Designing a minibinder against a bacterial pyridoxamine 5'-phosphate oxidase N-terminal domain-containing protein

Target sequence: MATLEMILNEAHTAVLATVDEKGRPHLRWMTPALIGGREGAVFAVTSPGFDKTRQLEKHPEVEWLFQTPLLDTVVMARGKINVLDNPSILAEVLESLGPYMHSFWRLQGEARDLVVLETIIEEAVCYWPLKGRKEVVSGW

Starting binder sequence: HSLAERVEELYERVQAVVARNGKGADMLNRLMERLMELYRRLEEAAARGGGEESAEYRDLLKRFRNLFEFIKMFAEEMEQ

Predicted structure:
């Protein structure tokens, strides 16, 4: 938890890996957030009209990759993702994101209606490549 | 100038956009309600010991600014 908070304070973005209906992997950058009181989950915002959200409802197994820009700290987290249409949680995520994260949403285009992606983390690996350290965490 | 005036101006802007568009209107109204609640919490925190220097006030102000700027940006996009 503290390691992931440190990465997100520095980097602000992460990569989300999903699997489509044909078993093909897809990657995209996201602006994830951690919410106090909702431990064990990673939150993000997206448009419900993207094919990605339909794929997630059918294939909720996902993995996140979080890293500092220079790769001195990396977290890979696996879990199951839920698509939430919840304005209160949406607001909590947006309160956590800074102005340049809002610019990131502009670049995604025509998002007139937003939903929350909630990933319940099942296991994670923390990795410090320059120090050759690796730490497996389960039971978030 | 004051946070109250800025909230009122944003509220009026949001209502004008909602009246014109419809799409996304419910979400924008709900976010505006949340912003006004953050403003009320800011006033309450300012009135307690420590005032505007408290960790509580600073956290609320950060959350308020983040949400304010998002609502403003979203309303601007809907105006186009």
């Amino acid at each position: 938890m503290a390691t992931l908070e440190m990465i997100l304070n520095e980097a602000h973005t992460a990569v989300l890996a999903t699997v489509d209906e044909k078993g093909r992997p897809h990657l995209r950058w996201m602006t994830p957030a951690l919410i106090g009181g909702r431990e064990g989950a990673v939150f993000a915002v997206t448009s419900p009209g993207f094919d990605k959200t339909r794929q997630l409802e059918k294939h909720p197994e996902v993995e996140w990759l979080f890293q500092t820009p220079l790769l001195d700290t990396v977290v890979m987290a696996r879990g199951k993702i839920n698509v939430l249409d919840n304005p209160s949680i949406l607001a909590e995520v947006l309160e956590s994101l800074g102005p340049y994260m809002h610019s990131f949403w502009r670049l995604q285009g025509e998002a007139r209606d937003l939903v929350v992606l909630e990933t319940i983390i099942e296991e994670a690996v923390c990795y410090w490549p320059l120090k050759g350290r690796k730490e497996v965490v389960s039971g978030w | 100038h004051s946070l109250a005036e800025r909230v009122e101006e944003l509220y009026e802007r949001v209502q004008a956009v909602v009246a014109r568009n419809g799409k996304g209107a419910d979400m924008l109204n709900r976010l505006m309600e949340r912003l006004m609640e953050l403003y009320r919490r800011l006033e309450e925190a300012a009135a307690r010991g420590g005032g505007e220097e408290s960790a509580e006030y600073r956290d609320l102000l950060k959350r308020f600014r983040n949400l304010f700027e998002f609502i403003k940006m979203f309303a601007e996009e809907m105006e186009q």

All structures and binding effects described here are computed predictions and should not be taken as experimental measurements.

1. R63->D/N66->L is predicted to render the binder far less potent. In the starting design, binder R63 forms a salt bridge with target E95, and binder N66 hydrogen-bonds to that residue's backbone. Aspartate brings a like charge toward E95 and leucine has no hydrogen-bonding side chain, so either could explain why the candidate finds no reliable binding pose.

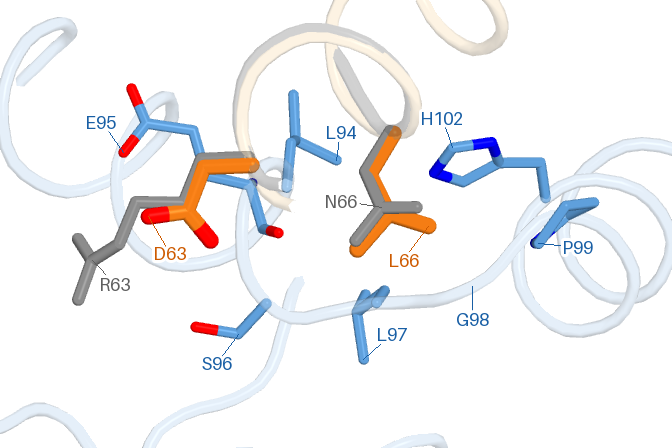
R63->D/N66->L laid onto the earlier pose near target E95, with old side chains gray, new ones orange and target residues blue. Only one of the repeated predictions is pictured each time, with dashes for its possible hydrogen bonds; the text counts only contacts that most of the models share.

2. Predicted engagement of the target by the G24->D/L31->F/M73->V variant wanes. Binder F31 meets target L90, A91 and L94 as leucine did, and D24, like glycine, only grazes target R112. The shorter V73 loosens its hold on target H102. Binder M27 also loses target L114, and L67 loses target L94, suggesting that the hydrophobic surfaces fit less snugly.

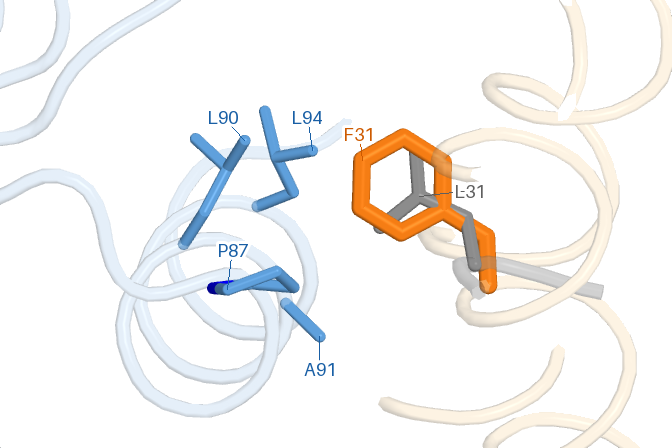
L31->F beside target L90, A91 and L94.

3. If the binder is given R34->K/R63->A/E77->D, it will likely bind much worse. No dependable pose emerges. All three original residues form salt bridges, R34 and R63 with target E95 and E77 with target R106. Alanine removes a charge and the other mutations shorten the reach of one, but their effects cannot be separated.

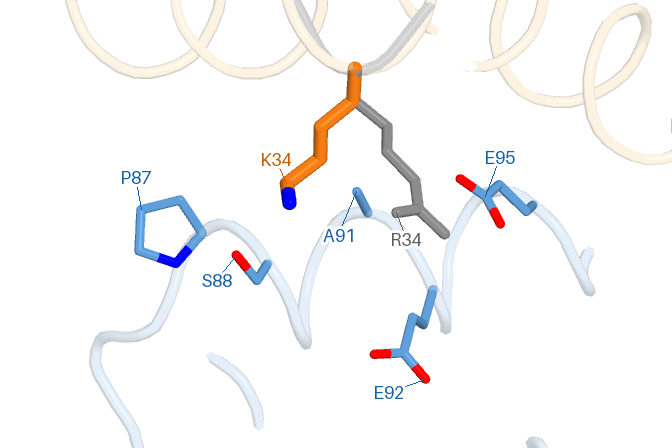
R34->K laid onto the earlier pose near target A91 and E95.

4. L67->Y is likely a large setback. Binder L67, in the third helix, rests against target L94 and E95, and this mutation alone leaves the complex without a convincing pose. The site probably lacks room for a bulky ring tipped with a hydroxyl.

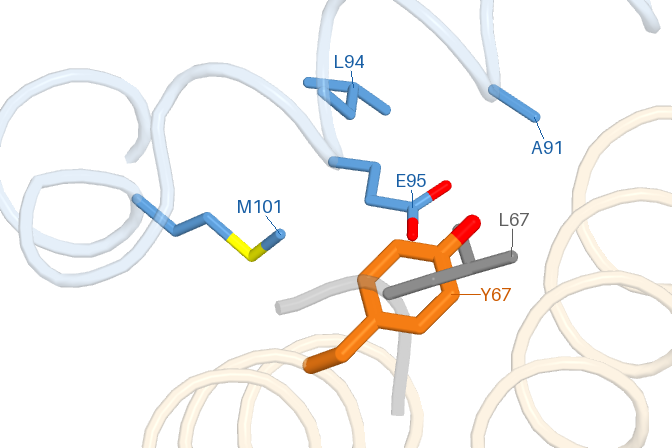
L67->Y near target L94 and E95.

5. R30->T/L67->E/F70->S renders the binder far less potent in the prediction. Binder R30 normally touches target P87, while L67 and F70 cover target L94, with F70 also reaching target L114. The candidate has no settled pose, plausibly because it strips away that hydrophobic cover and puts an acid beside target E95.

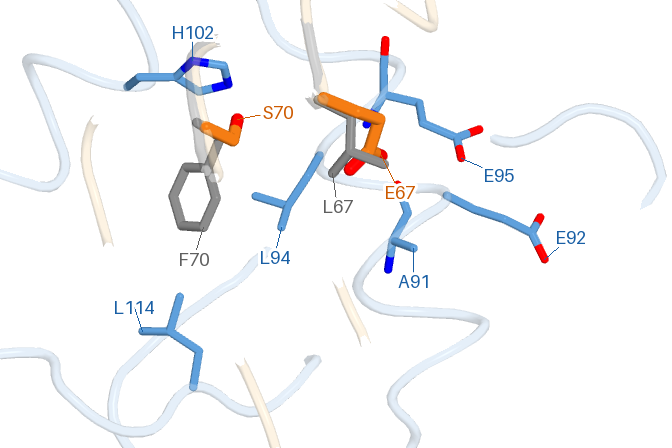
L67->E/F70->S laid onto the earlier pose near target L94, E95 and L114.

6. Modelled engagement by the G24->H variant intensifies. This binder loop position trades a faint touch on target R112 for one on A111, and binder F74 picks up target W105. Such light contact hardly explains the gain, though replacing a flexible glycine may steady the loop. This becomes the best design so far.

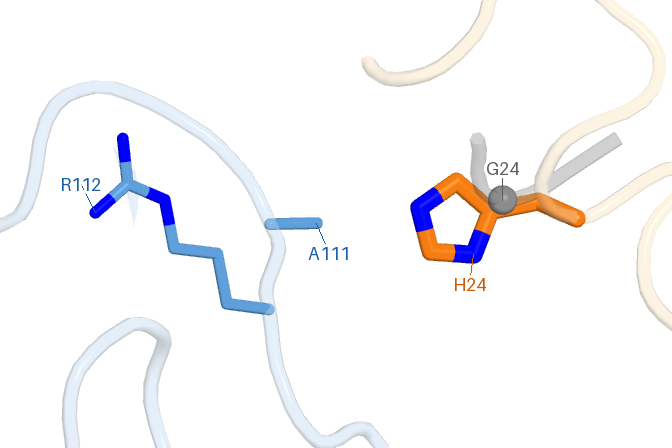
G24->H near target A111 and R112.

7. Given R30->E/F70->Y/E77->R, the binder will likely bind much worse. Binder E30 keeps target P87, but R77 merely brushes the region around target R106, whereas E77 lay against target W105. Binder Y70 retains target L94 while exchanging M101 and L114 for H102 and W105. Binder M27 loses target L114 too, and L31 loses target L94, so eroded hydrophobic packing may outweigh the new contacts around target H102.

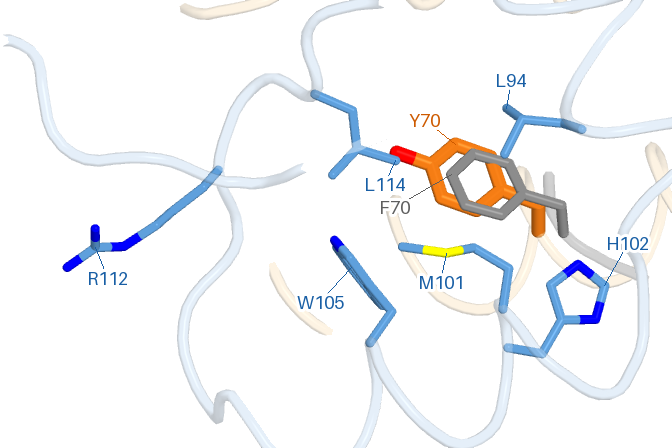
F70->Y among target L94, H102, W105 and L114.

8. R30->T/E77->K is likely an improvement. Binder T30 still sits on target P87. Binder K77 hydrogen-bonds to the backbone of target W105 and G109 and leans on A111, where a lysine can offer its amine to exposed carbonyls at a helix end. Binder E69 gains target H102 as M73 releases it, and F70 and F74 shed some packing. Neither mutation is tested alone, and both carry forward in the best design so far.

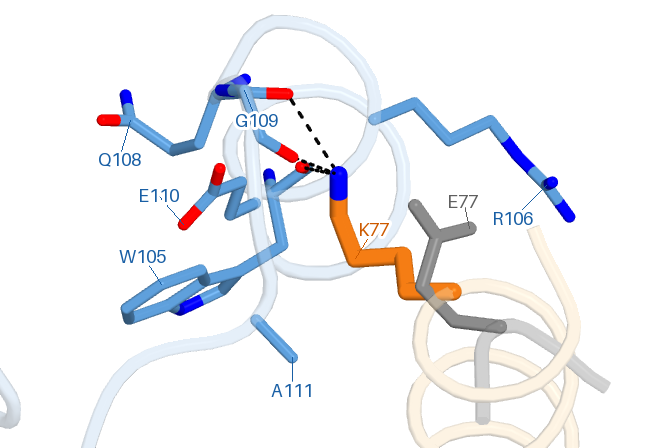
E77->K beside target W105, G109 and A111.

9. H24->Y/T30->V/N66->W is expected to render the binder far less potent. By now binder H24 hydrogen-bonds to target D113, and Y24 keeps that bond and adds backbone ones. However, the pose shifts: binder V30 moves from target P87 to A91, and W66 gives up the target E95 backbone to lie along G98, P99, M101 and H102. Binder L38 and R63 also leave target E95, and the new contacts apparently cannot compensate.

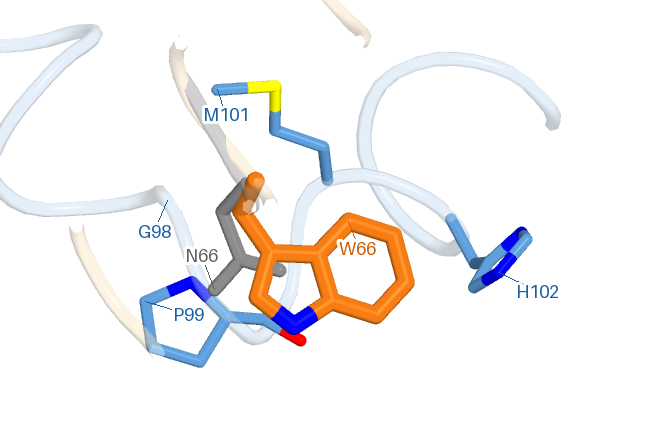
N66->W near target G98, P99, M101 and H102, with the old binder laid onto the new pose.

10. Computed engagement by the L67->N/E69->Q/F70->Y variant wanes sharply. No credible pose remains. Binder E69 had rested on target H102, and both L67 and F70 on target L94. Adding polar groups over that leucine is a plausible cause, and every replacement of L67 so far has accompanied a large predicted loss.

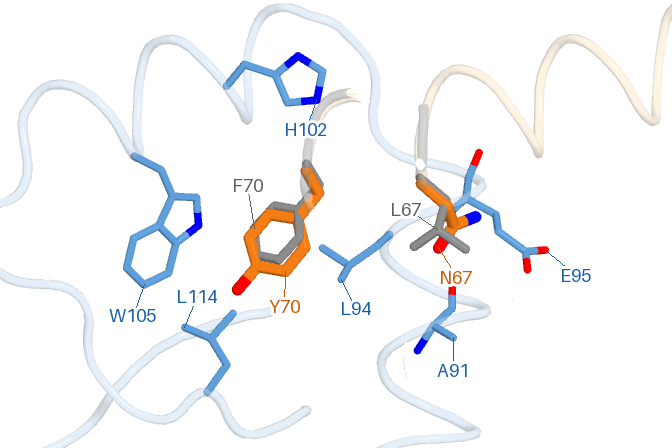
L67->N/F70->Y laid onto the earlier pose near target L94, W105 and L114.

11. If the binder is given E53->Q/E69->S/K77->A, it will likely bind about as well as before. Binder position 53 stays clear of the target, S69 only skims target H102, and A77 forfeits the lysine's backbone hydrogen bonds. Meanwhile binder M73 regains target H102 and F74 regains target W105, which may offset the losses. K77 therefore looks dispensable, although the candidate is not adopted.

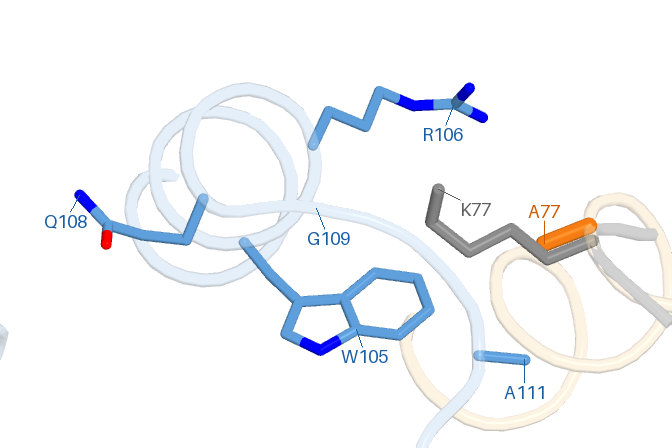
K77->A near target W105, G109 and A111.

12. H24->Y/R63->K is likely a wash. Binder Y24 lies against target A111, R112 and D113 without the histidine's hydrogen bond, while K63 stays on target E95 as arginine did. Elsewhere, gains such as a salt bridge from binder K23 to target D113 seem to balance losses such as binder M27 leaving target L114. Keeping a ring at 24 and a positive charge at 63 appears sufficient, and the best design so far stands.

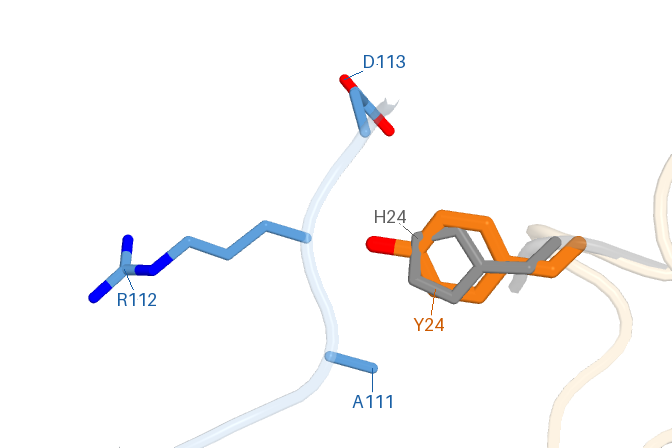
H24->Y beside target A111, R112 and D113.

13. M36->F/E52->K is predicted to render the binder neither more nor less potent. Binder position 36, in the second helix, and position 52, in a loop, make no lasting contact with the target before or after. That probably explains the tolerance of both a new ring and a charge reversal. Neither is kept.

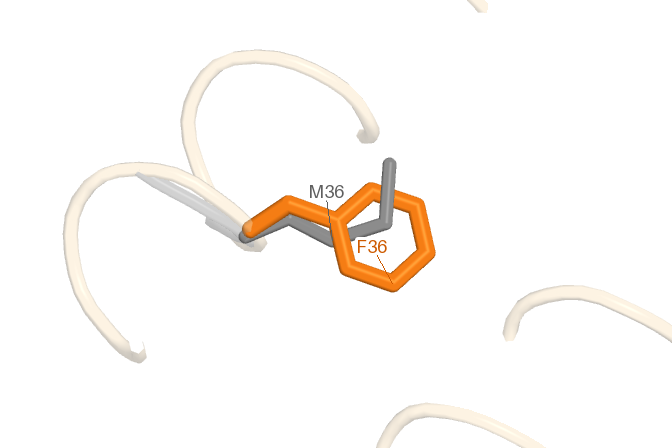
M36->F, with no target residue close enough to be drawn.

14. Engagement by the E69->H/F70->R variant is predicted to wane steeply. Binder H69 lets go of target H102. Binder R70 still meets target L94 and W105 and adds a hydrogen bond to the G98 backbone, but both it and binder M27 lose target L114. As with serine and tyrosine here, a more polar side chain seems a poor substitute for phenylalanine, though none is tested alone.

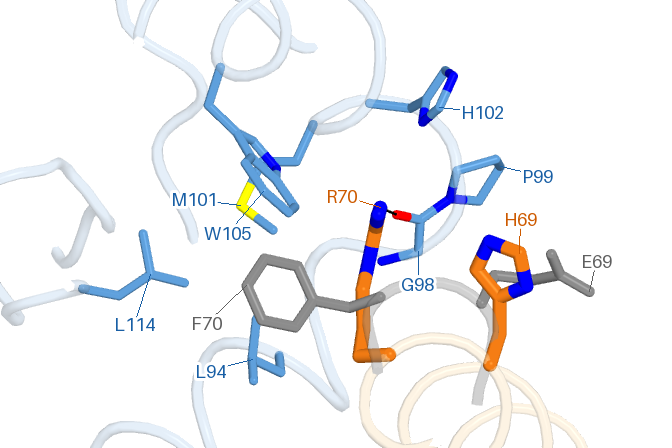
E69->H/F70->R near target L94, G98, H102, W105 and L114.

15. With L31->K/M73->L, the binder will likely bind far worse. Binder L31 had nestled among target L90, A91 and L94, and M73 against target W105 and R106. The candidate yields no trustworthy pose. Burying a lysine in a nonpolar patch is the likelier culprit, although the branched leucine at 73 may contribute.

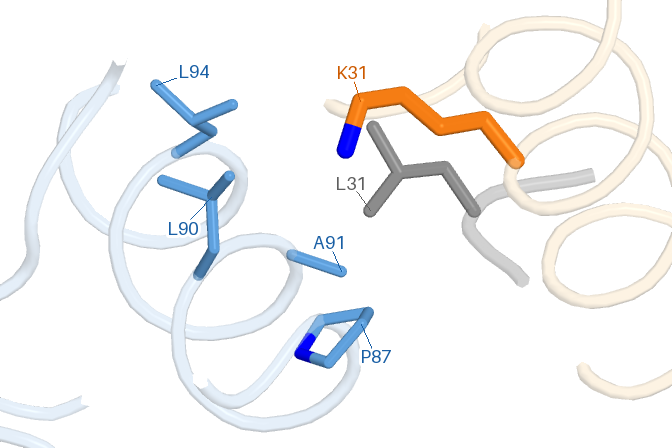
L31->K laid near target L90, A91 and L94.

16. E9->R/D26->R/L28->M is likely an improvement. None of the original residues touches the target steadily, and afterward only binder R26 grazes target P87. Binder H24 gains target A111 and K77 gains target R106, while M27 and N66 lose target L114 and L97, respectively. These contacts do not clearly explain the result, though the added positive charge may suit the target's nearby glutamates. All three mutations are kept.

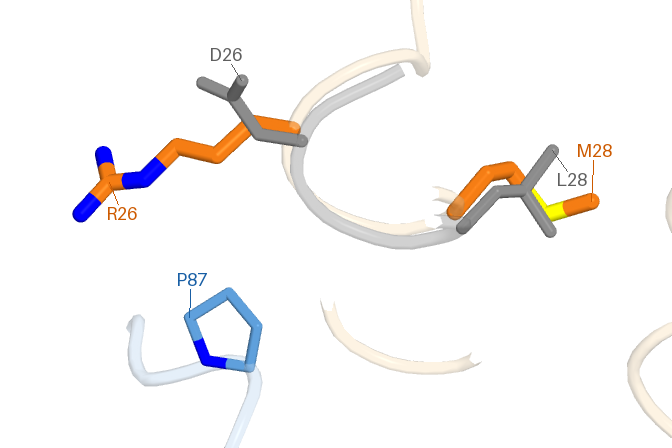
D26->R/L28->M, with target P87 drawn.

Candidate 16 is the best design overall. It carries E9->R/G24->H/D26->R/L28->M/R30->T/E77->K and is predicted to bind far better than the starting design, with a confidently modelled interface.

Final binder sequence: HSLAERVERLYERVQAVVARNGKHARMMNTLMERLMELYRRLEEAAARGGGEESAEYRDLLKRFRNLFEFIKMFAEKMEQ

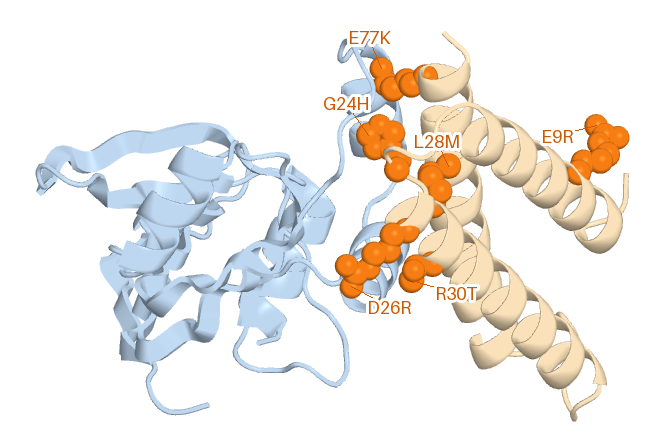
The final complex, with the target pale blue, the binder pale orange and side chains that differ from the start as orange spheres.

Against this target, the predictions favor a hydrophobic center formed by binder M27, L31, L67 and F70 over target L90, A91, L94 and L114. They favor keeping leucine at 31 and 67 and phenylalanine at 70, and avoiding charged, polar or bulkier replacements there. The evidence is cleanest against tyrosine at 67, since the other replacements come in combinations.

Around target E95, they favor arginine at binder 34, arginine or lysine at 63, and an asparagine at 66 that bonds to the backbone, with L38 packing alongside. Candidates that remove the positive charge at 63 or put a large hydrophobe at 66 fare poorly.

The edges appear more forgiving. There the predictions favor a ring such as histidine at binder 24, facing the target's A111 to D113 loop, and accept threonine at 30 against target P87. Binder M73 and F74 cover target W105, R106, A111 and R112, while E76 forms a salt bridge with target R106. Binder E69 and K77 add contacts that seem optional, and extra contacts at the rim do not appear to make up for a disturbed center.